Interviewer: The starting design is a nanobody against [ribosomal protein bS18]-alanine N-acetyltransferase from Gammaproteobacteria.

The target is: MLRTLYPSDLDQLLTIENAVHVVPWTDTTFKACFQAGYVGWVVEIDKKIAGFIIISITIEECHILNLGVANEYQHQGWGRKLLQHALFHARDHGVGIAYLEVRRSNSRAIALYRKMKFHLVGERKDYYPTVSGHEDALIFAISLHDFK

The nanobody is: QVQLVETGGGLVQPGGSLRLSCTASGFKSLLYYMNWVRQAPGKGLEWLSGIEILRGITYYADSVKGRFTISRDNAKNTLYLQMNSLQPDDTAVYFCAKDGSPYASYIGNLGDFAYWGQGTQVTVSS

Structure prediction before any mutation:
């Protein structure tokens, strides 16, 4: 079930990250997030981590930094549950808006964000590295003012 | 308050190398970009390179690709620019700059940079 993400989860997070993302975060990136005090949650099923989210919250803004669901647990609504939980958390802490970035080619993630009522607010050309170059990033935002 | 301080400029012969440093303070977030920008005598600002601090993803203007390398040390809050194969037209004041928002409109957009250092002079002369 959903629980707080802890630094001791790192090995399982790296396993998911390396399996599901085109250019995975390194252990150094995860550790930097832990040292910065960024927060997150995991979906735990039978003591295995099925998915995770990491966010940064300031007084004004929430930033969704990473969202991953293990391959065998995909298409079961866990990505949506993790994202909803993080947005409720940010709203409950008085945050008015949440942002995320996504590769232009990640159609599945984009569809999820649109269904959750995120809206496109910008794009960055050639932002994300790929195997052969760079790819555009789409920037989505959602108002948390009346988020339910 | 955000403060950026450049060091490492100086006089170098053509073909030489310099390493610039920029020490940052006054904020705690890792969700930002740092940039190097230069201004040659009598010219406008030219964006050279940027780095996303959390993940270390780097970007370069075509004019410096292969000669300049951006890096950072998050523990020291320090940004670096290693400049190799310097030529007289690299003579400029070099600035480090930080975005005001982690979601710039495009990489290298000078208008997105809210905080600037005072600059360090690099002179390439035979």
């Amino acid at each position: 079930m959903l629980r707080t993400l802890y630094p001791s989860d790192l090995d399982q997070l790296l396993t998911i990250e390396n399996a599901v993302h085109v250019v995975p975060w390194t252990d150094t990136t995860f550790k930097a997030c832990f040292q910065a005090g960024y927060v997150g949650w995991v979906v735990e099923i039978d003591k295995k981590i099925a998915g995770f989210i990491i966010i940064s919250i300031t007084i004004e803004e929430c930033h969704i930094l990473n969202l991953g669901v293990a391959n065998e647990y995909q298409h079961q609504g866990w990505g949506r549950k993790l994202l909803q939980h993080a947005l409720f958390h940010a709203r409950d802490h008085g945050v008015g808006i949440a942002y995320l970035e996504v590769r232009r080619s990640n159609s599945r993630a984009i569809a999820l964000y649109r269904k959750m009522k995120f809206h496109l607010v910008g794009e960055r050309k050639d932002y994300y590295p790929t195997v052969s170059g760079h790819e555009d990033a789409l920037i989505f935002a959602i108002s948390l003012h009346d988020f339910k | 308050q955000v403060q950026l301080v450049e060091t490492g400029g100086g006089l170098v012969q053509p073909g030489g190398s310099l390493r610039l440093s920029c020490t940052a303070s006054g904020f705690k977030s890792l969700l930002y970009y740092m940039n190097w920008v230069r201004q040659a005598p009598g010219k406008g600002l030219e964006w050279l390179s940027g780095i996303e601090i959390l993940r270390g993803i780097t970007y370069y203007a075509d004019s410096v690709k292969g000669r300049f390398t951006i890096s950072r040390d998050n523990a020291k809050n320090t940004l670096y620019l290693q400049m190799n194969s310097l030529q007289p037209d690299d003579t400029a004041v070099y600035f480090c700059a930080k975005d005001g928002s982690p979601y710039a409109s495009y990489i290298g957009n000078l208008g997105d940079f809210a905080y600037w250092g005072q600059g360090t002079q690099v002179t390439v002369s035979s």

How does it sit?

Designer: Every structure and outcome here is a model's prediction, not a measurement. Numbering runs sequentially along each chain, with no antibody scheme. In CDR1, L30 rests on the target's helical A32 and A36, L31 on its strand residues H63 and L65, and Y33 on its R124 and Y127. In CDR2, L54 and R55 lie against target W25, while R55 and Y59 hydrogen-bond to target Y127. In CDR3, Y103 covers target H63, Y99, E101 and I139.

Interviewer: Which binds more strongly, the start or a mutant with Y33->E and R55->F?

Designer: The start is predicted to. The replacements remove Y33's hydrogen bond to target R124 and R55's to target Y127. The mutant cannot be placed reliably, so its new contacts are unknown.

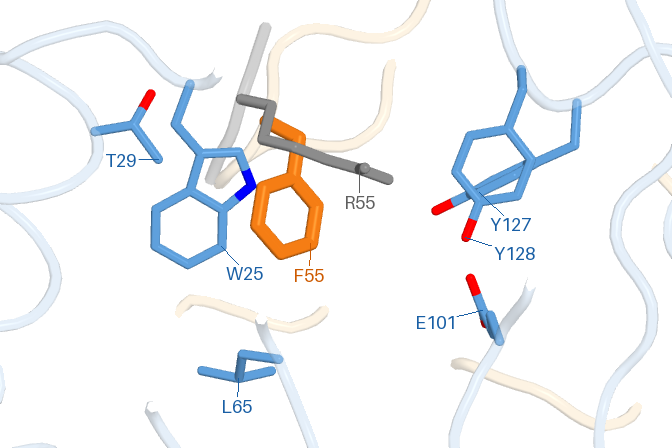
R55->F near target W25, E101 and Y127, with the old side chain gray, the new one orange and target residues blue. Each close-up shows one of several predicted models, with close polar atoms joined by dashes; the text goes by what most predictions agree on, which may be fewer bonds.

Interviewer: Do L31->F and Y59->F improve recognition?

Designer: No, predicted recognition is about the same, so the start stays. F31 lies on target H63 and L65 as leucine does. F59 lacks the hydroxyl that bonds to target Y127's backbone but keeps the ring contact, which may be enough here.

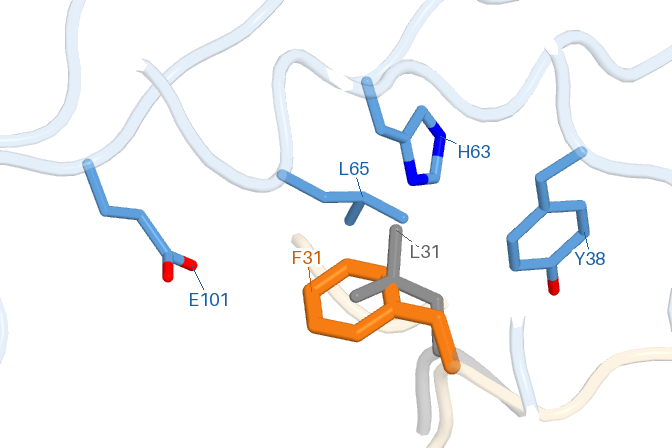
L31->F beside target H63 and L65.

Interviewer: What's the verdict on E52->W with P102->E?

Designer: Unfavourable, with far weaker predicted binding. In the start, E52 grazes target Y127 and P102's backbone bonds to target R124. Added bulk or the loss of proline's rigidity could be responsible, but there is no dependable pose to judge from.

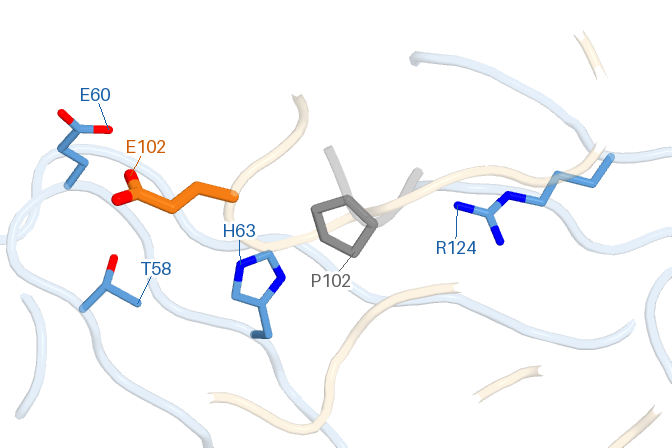
P102->E, laid onto the earlier design's pose, near target E60, H63 and R124.

Interviewer: How does R55->T with P102->F rank against the start?

Designer: The start is expected to bind more strongly. Threonine is probably too short to copy arginine's contacts with target W25 and Y127, and phenylalanine may reshape CDR3 near target R124. The mutant's placement is too uncertain to check either idea.

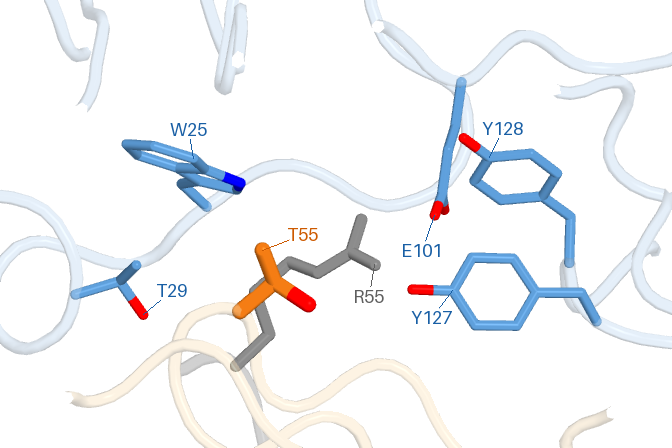
R55->T near target W25 and Y127.

Interviewer: Do I57->Y and A104->S confer better recognition?

Designer: Yes, modelled recognition improves, making this the best design so far. I57 touches only target P129, whereas the broader tyrosine spans Y127, Y128 and P129. The binder's L54 and R55 also gain hydrogen bonds to target T29 and L65, respectively. Position 104 only skims the target either way, so the ring seems the likelier contributor, though the two are not separated.

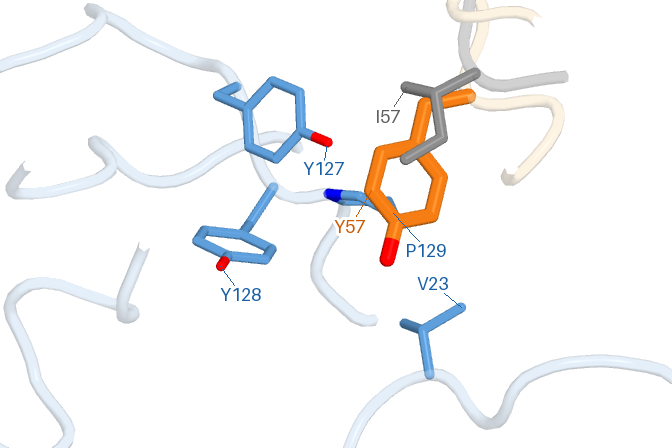
I57->Y beside target Y127, Y128 and P129.

Interviewer: What's the verdict on adding Y33->V and E52->D?

Designer: Favourable: predicted binding improves greatly, and both carry forward. Valine gives up tyrosine's hydrogen bond and packing with target R124, while the shorter acid at 52 adds a hydrogen bond to target Y127. Binder R55 gains a salt bridge with target E101, and S104's backbone bonds to target R124. Perhaps the two smaller side chains let the loops settle better.

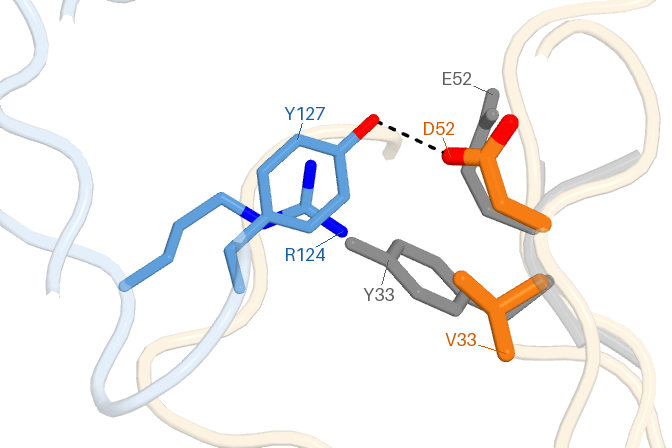
Y33->V and E52->D with target R124 and Y127.

Interviewer: Which is stronger, L30->D with Y106->H or the best design so far?

Designer: The best design so far, by prediction. D30 bonds to target Y38 but loses leucine's nonpolar contact with target A32 and A36. H106 gains a bond to target K125's backbone, yet the binder's S104 and S105 lose their backbone bonds. The gains apparently fall short of the losses.

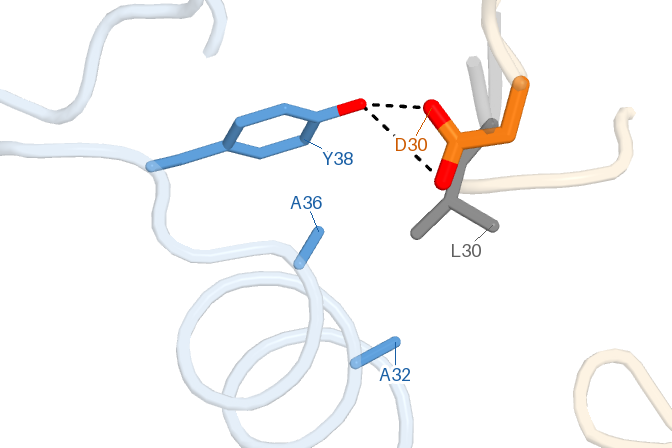
L30->D near target A32, A36 and Y38.

Interviewer: Does recognition improve with R55->V and Y57->I?

Designer: No, it is predicted to worsen sharply. Valine still touches target W25 but cannot make arginine's salt bridge to E101 or its hydrogen bonds to L65 and Y127. Isoleucine reaches only target P129, giving up the contacts with both neighbouring tyrosines.

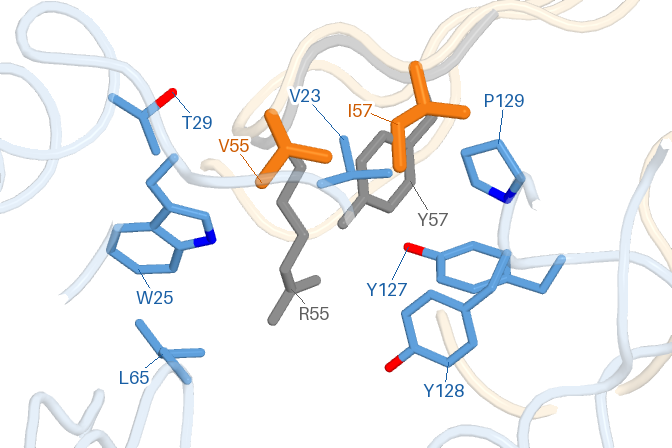
R55->V and Y57->I among target W25, L65, Y127, Y128 and P129.

Interviewer: And the verdict on R55->S with Y103->L?

Designer: Unfavourable, with much weaker computed binding. Serine hardly reaches the target, so arginine's network disappears. L103 keeps the nonpolar contacts with target Y99 and I139 but loses those with H63 and E101, including the hydrogen bond to H63.

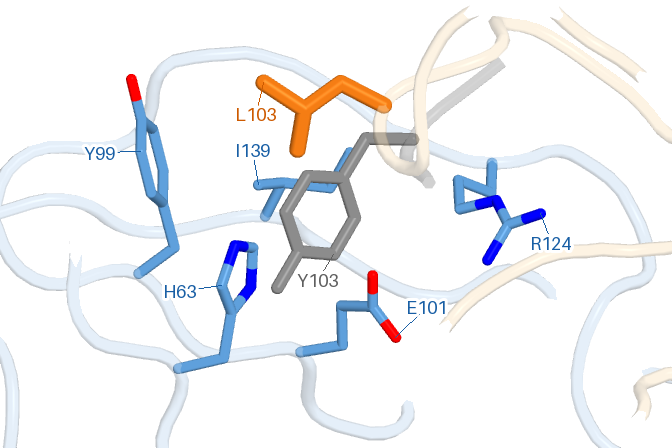
Y103->L near target H63, Y99, E101 and I139.

Interviewer: How does R55->M with S104->Y rank?

Designer: The best design so far is predicted to bind far more strongly. Methionine lies against target W25 but has no charge to offer target E101. Y104 loses the backbone bond to target R124, and binder S105 loses its bond to target K125, suggesting that the bulky ring displaces this stretch of CDR3.

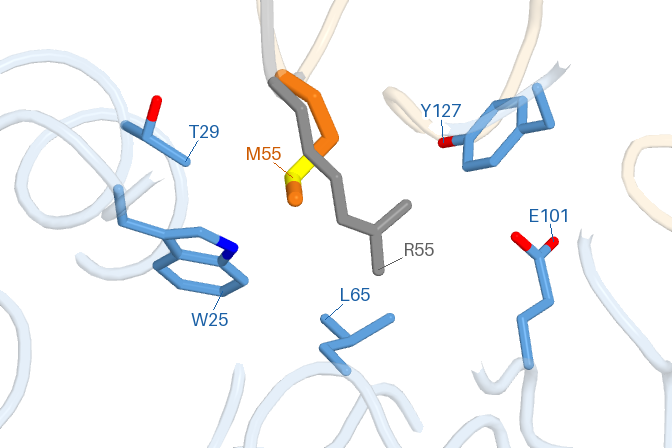
R55->M near target W25, L65, E101 and Y127.

Interviewer: Do Y57->N and Y59->M improve recognition?

Designer: No, modelled recognition is far worse. N57 trades broad ring contact for a hydrogen bond to target Y127's backbone. M59 still touches that residue but loses its own bond to it, along with contact to target H134. A new polar bond seems poor compensation for two aromatic surfaces.

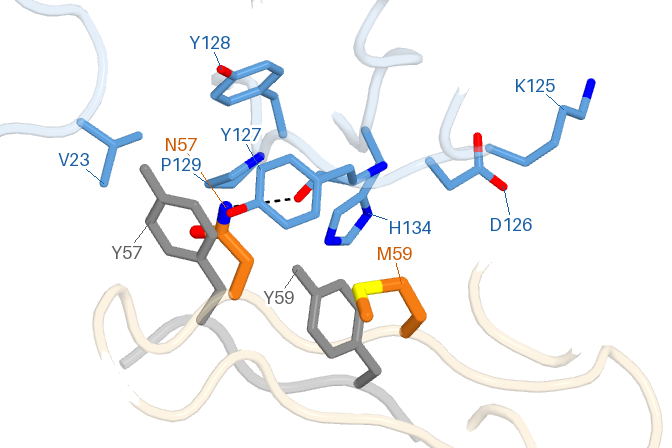
Y57->N and Y59->M with target Y127, Y128, P129 and H134.

Interviewer: What's the verdict on R55->L with S105->R?

Designer: Unfavourable, with weaker binding expected. Leucine retains only the contact with target W25. R105 keeps serine's backbone bond to target K125, so the missing polar contacts at 55 are the more visible explanation.

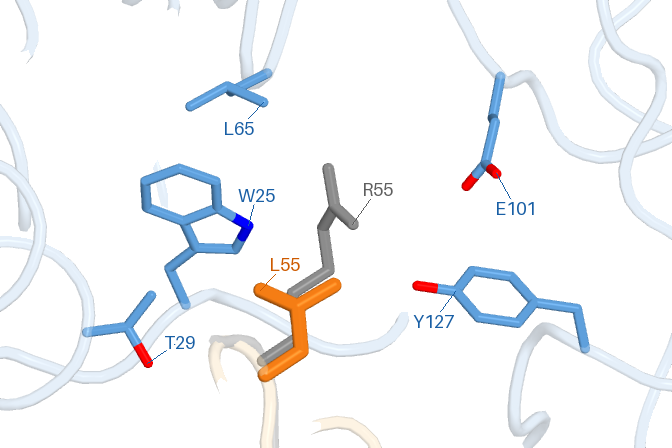
R55->L near target W25, L65, E101 and Y127.

Interviewer: Where does R55->L rank when paired with Y57->V?

Designer: Far below the best design so far in predicted binding. No trustworthy pose emerges, but the mutant lacks both the charge that pairs with target E101 and the ring that covers target Y127 through P129, and those losses plausibly add up.

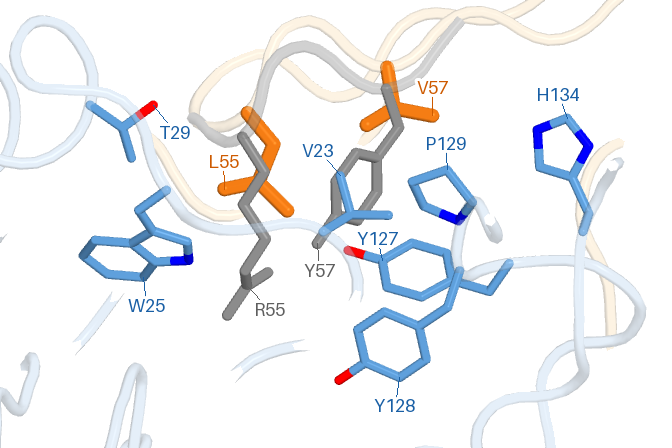
R55->L and Y57->V near target W25, Y127, Y128 and P129.

Interviewer: Do V33->I and S105->E confer better recognition?

Designer: Yes, predicted recognition improves, and both join the best design so far. The contacts don't explain why. I33 only brushes target R124, as valine does, and E105 keeps the backbone bond to target K125 while bringing its negative charge near target E123, normally a drawback.

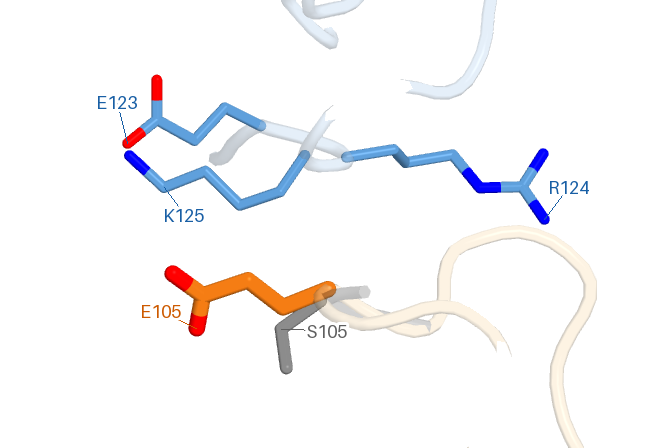
S105->E beside target E123, R124 and K125.

Interviewer: What's the verdict on Y57->S with E105->H?

Designer: Unfavourable: computed binding is far weaker. Serine keeps only the contact with target P129, and H105 loses the backbone bond to target K125. The salt bridge from binder R55 to target E101 also goes, so the disturbance appears to spread.

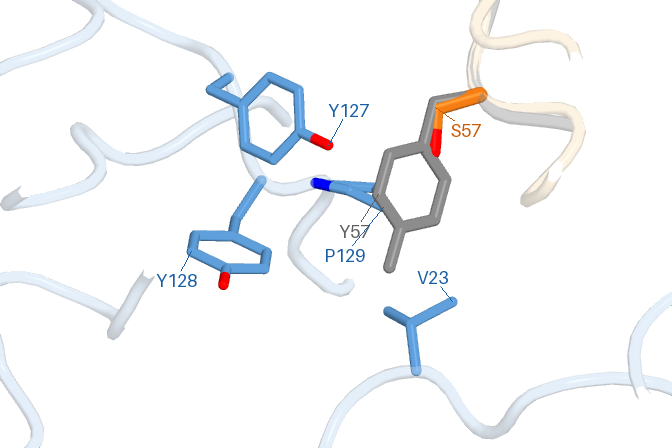
Y57->S near target Y127, Y128 and P129.

Interviewer: Which binds more strongly, S104->P with E105->D or the best design so far?

Designer: The best design so far, by a wide predicted margin. Proline rests against target R124 but loses serine's backbone bond to it, possibly because it has no amide hydrogen and restricts the loop. D105 keeps the bond to target K125, though its shorter side chain could also matter.

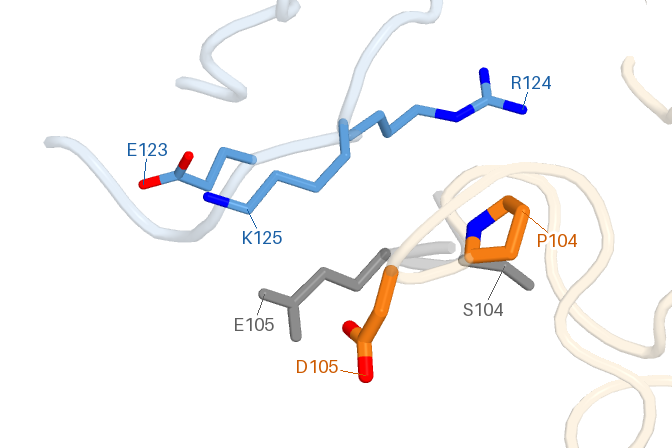
S104->P and E105->D beside target E123, R124 and K125.

Interviewer: Which design comes out best overall?

Designer: The one carrying Y33->I, E52->D, I57->Y, A104->S and S105->E. It is predicted to bind far better than the start, with a confidently modelled interface.

Its sequence is: QVQLVETGGGLVQPGGSLRLSCTASGFKSLLYIMNWVRQAPGKGLEWLSGIDILRGYTYYADSVKGRFTISRDNAKNTLYLQMNSLQPDDTAVYFCAKDGSPYSEYIGNLGDFAYWGQGTQVTVSS

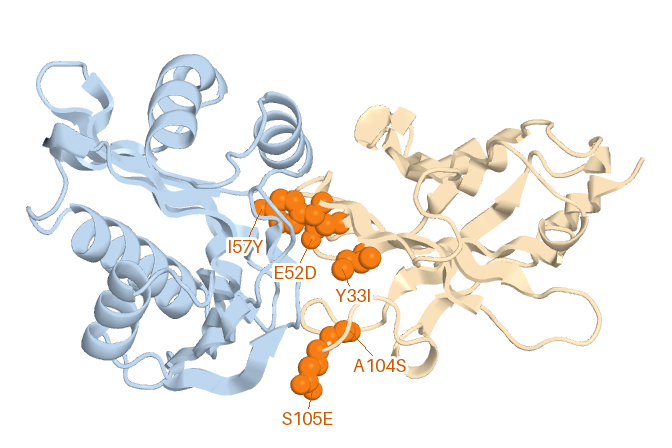
The whole final complex, with the target pale blue, the binder pale orange and side chains that differ from the start as orange spheres.

Interviewer: So what does this target want from a binder?

Designer: The replacements come in pairs, so single-position preferences are inferences. The predictions favor a CDR2 gathered around target Y127: aspartate at 52 to hydrogen-bond with it, arginine at 55 to link it with target E101 and L65, tyrosine at 57 for broad packing, and an aromatic ring at 59.

In CDR1 they favor leucine at 30 against the target helix, leucine or phenylalanine at 31, and a branched nonpolar residue at 33. In CDR3 they favor proline at 102, tyrosine at 103, and serine and glutamate at 104 and 105, whose backbones bond to target R124 and K125.

They argue against replacing R55 with an uncharged residue, shrinking Y57, or putting proline or a bulky ring at 104, since every mutant with one of those changes is predicted to bind more weakly.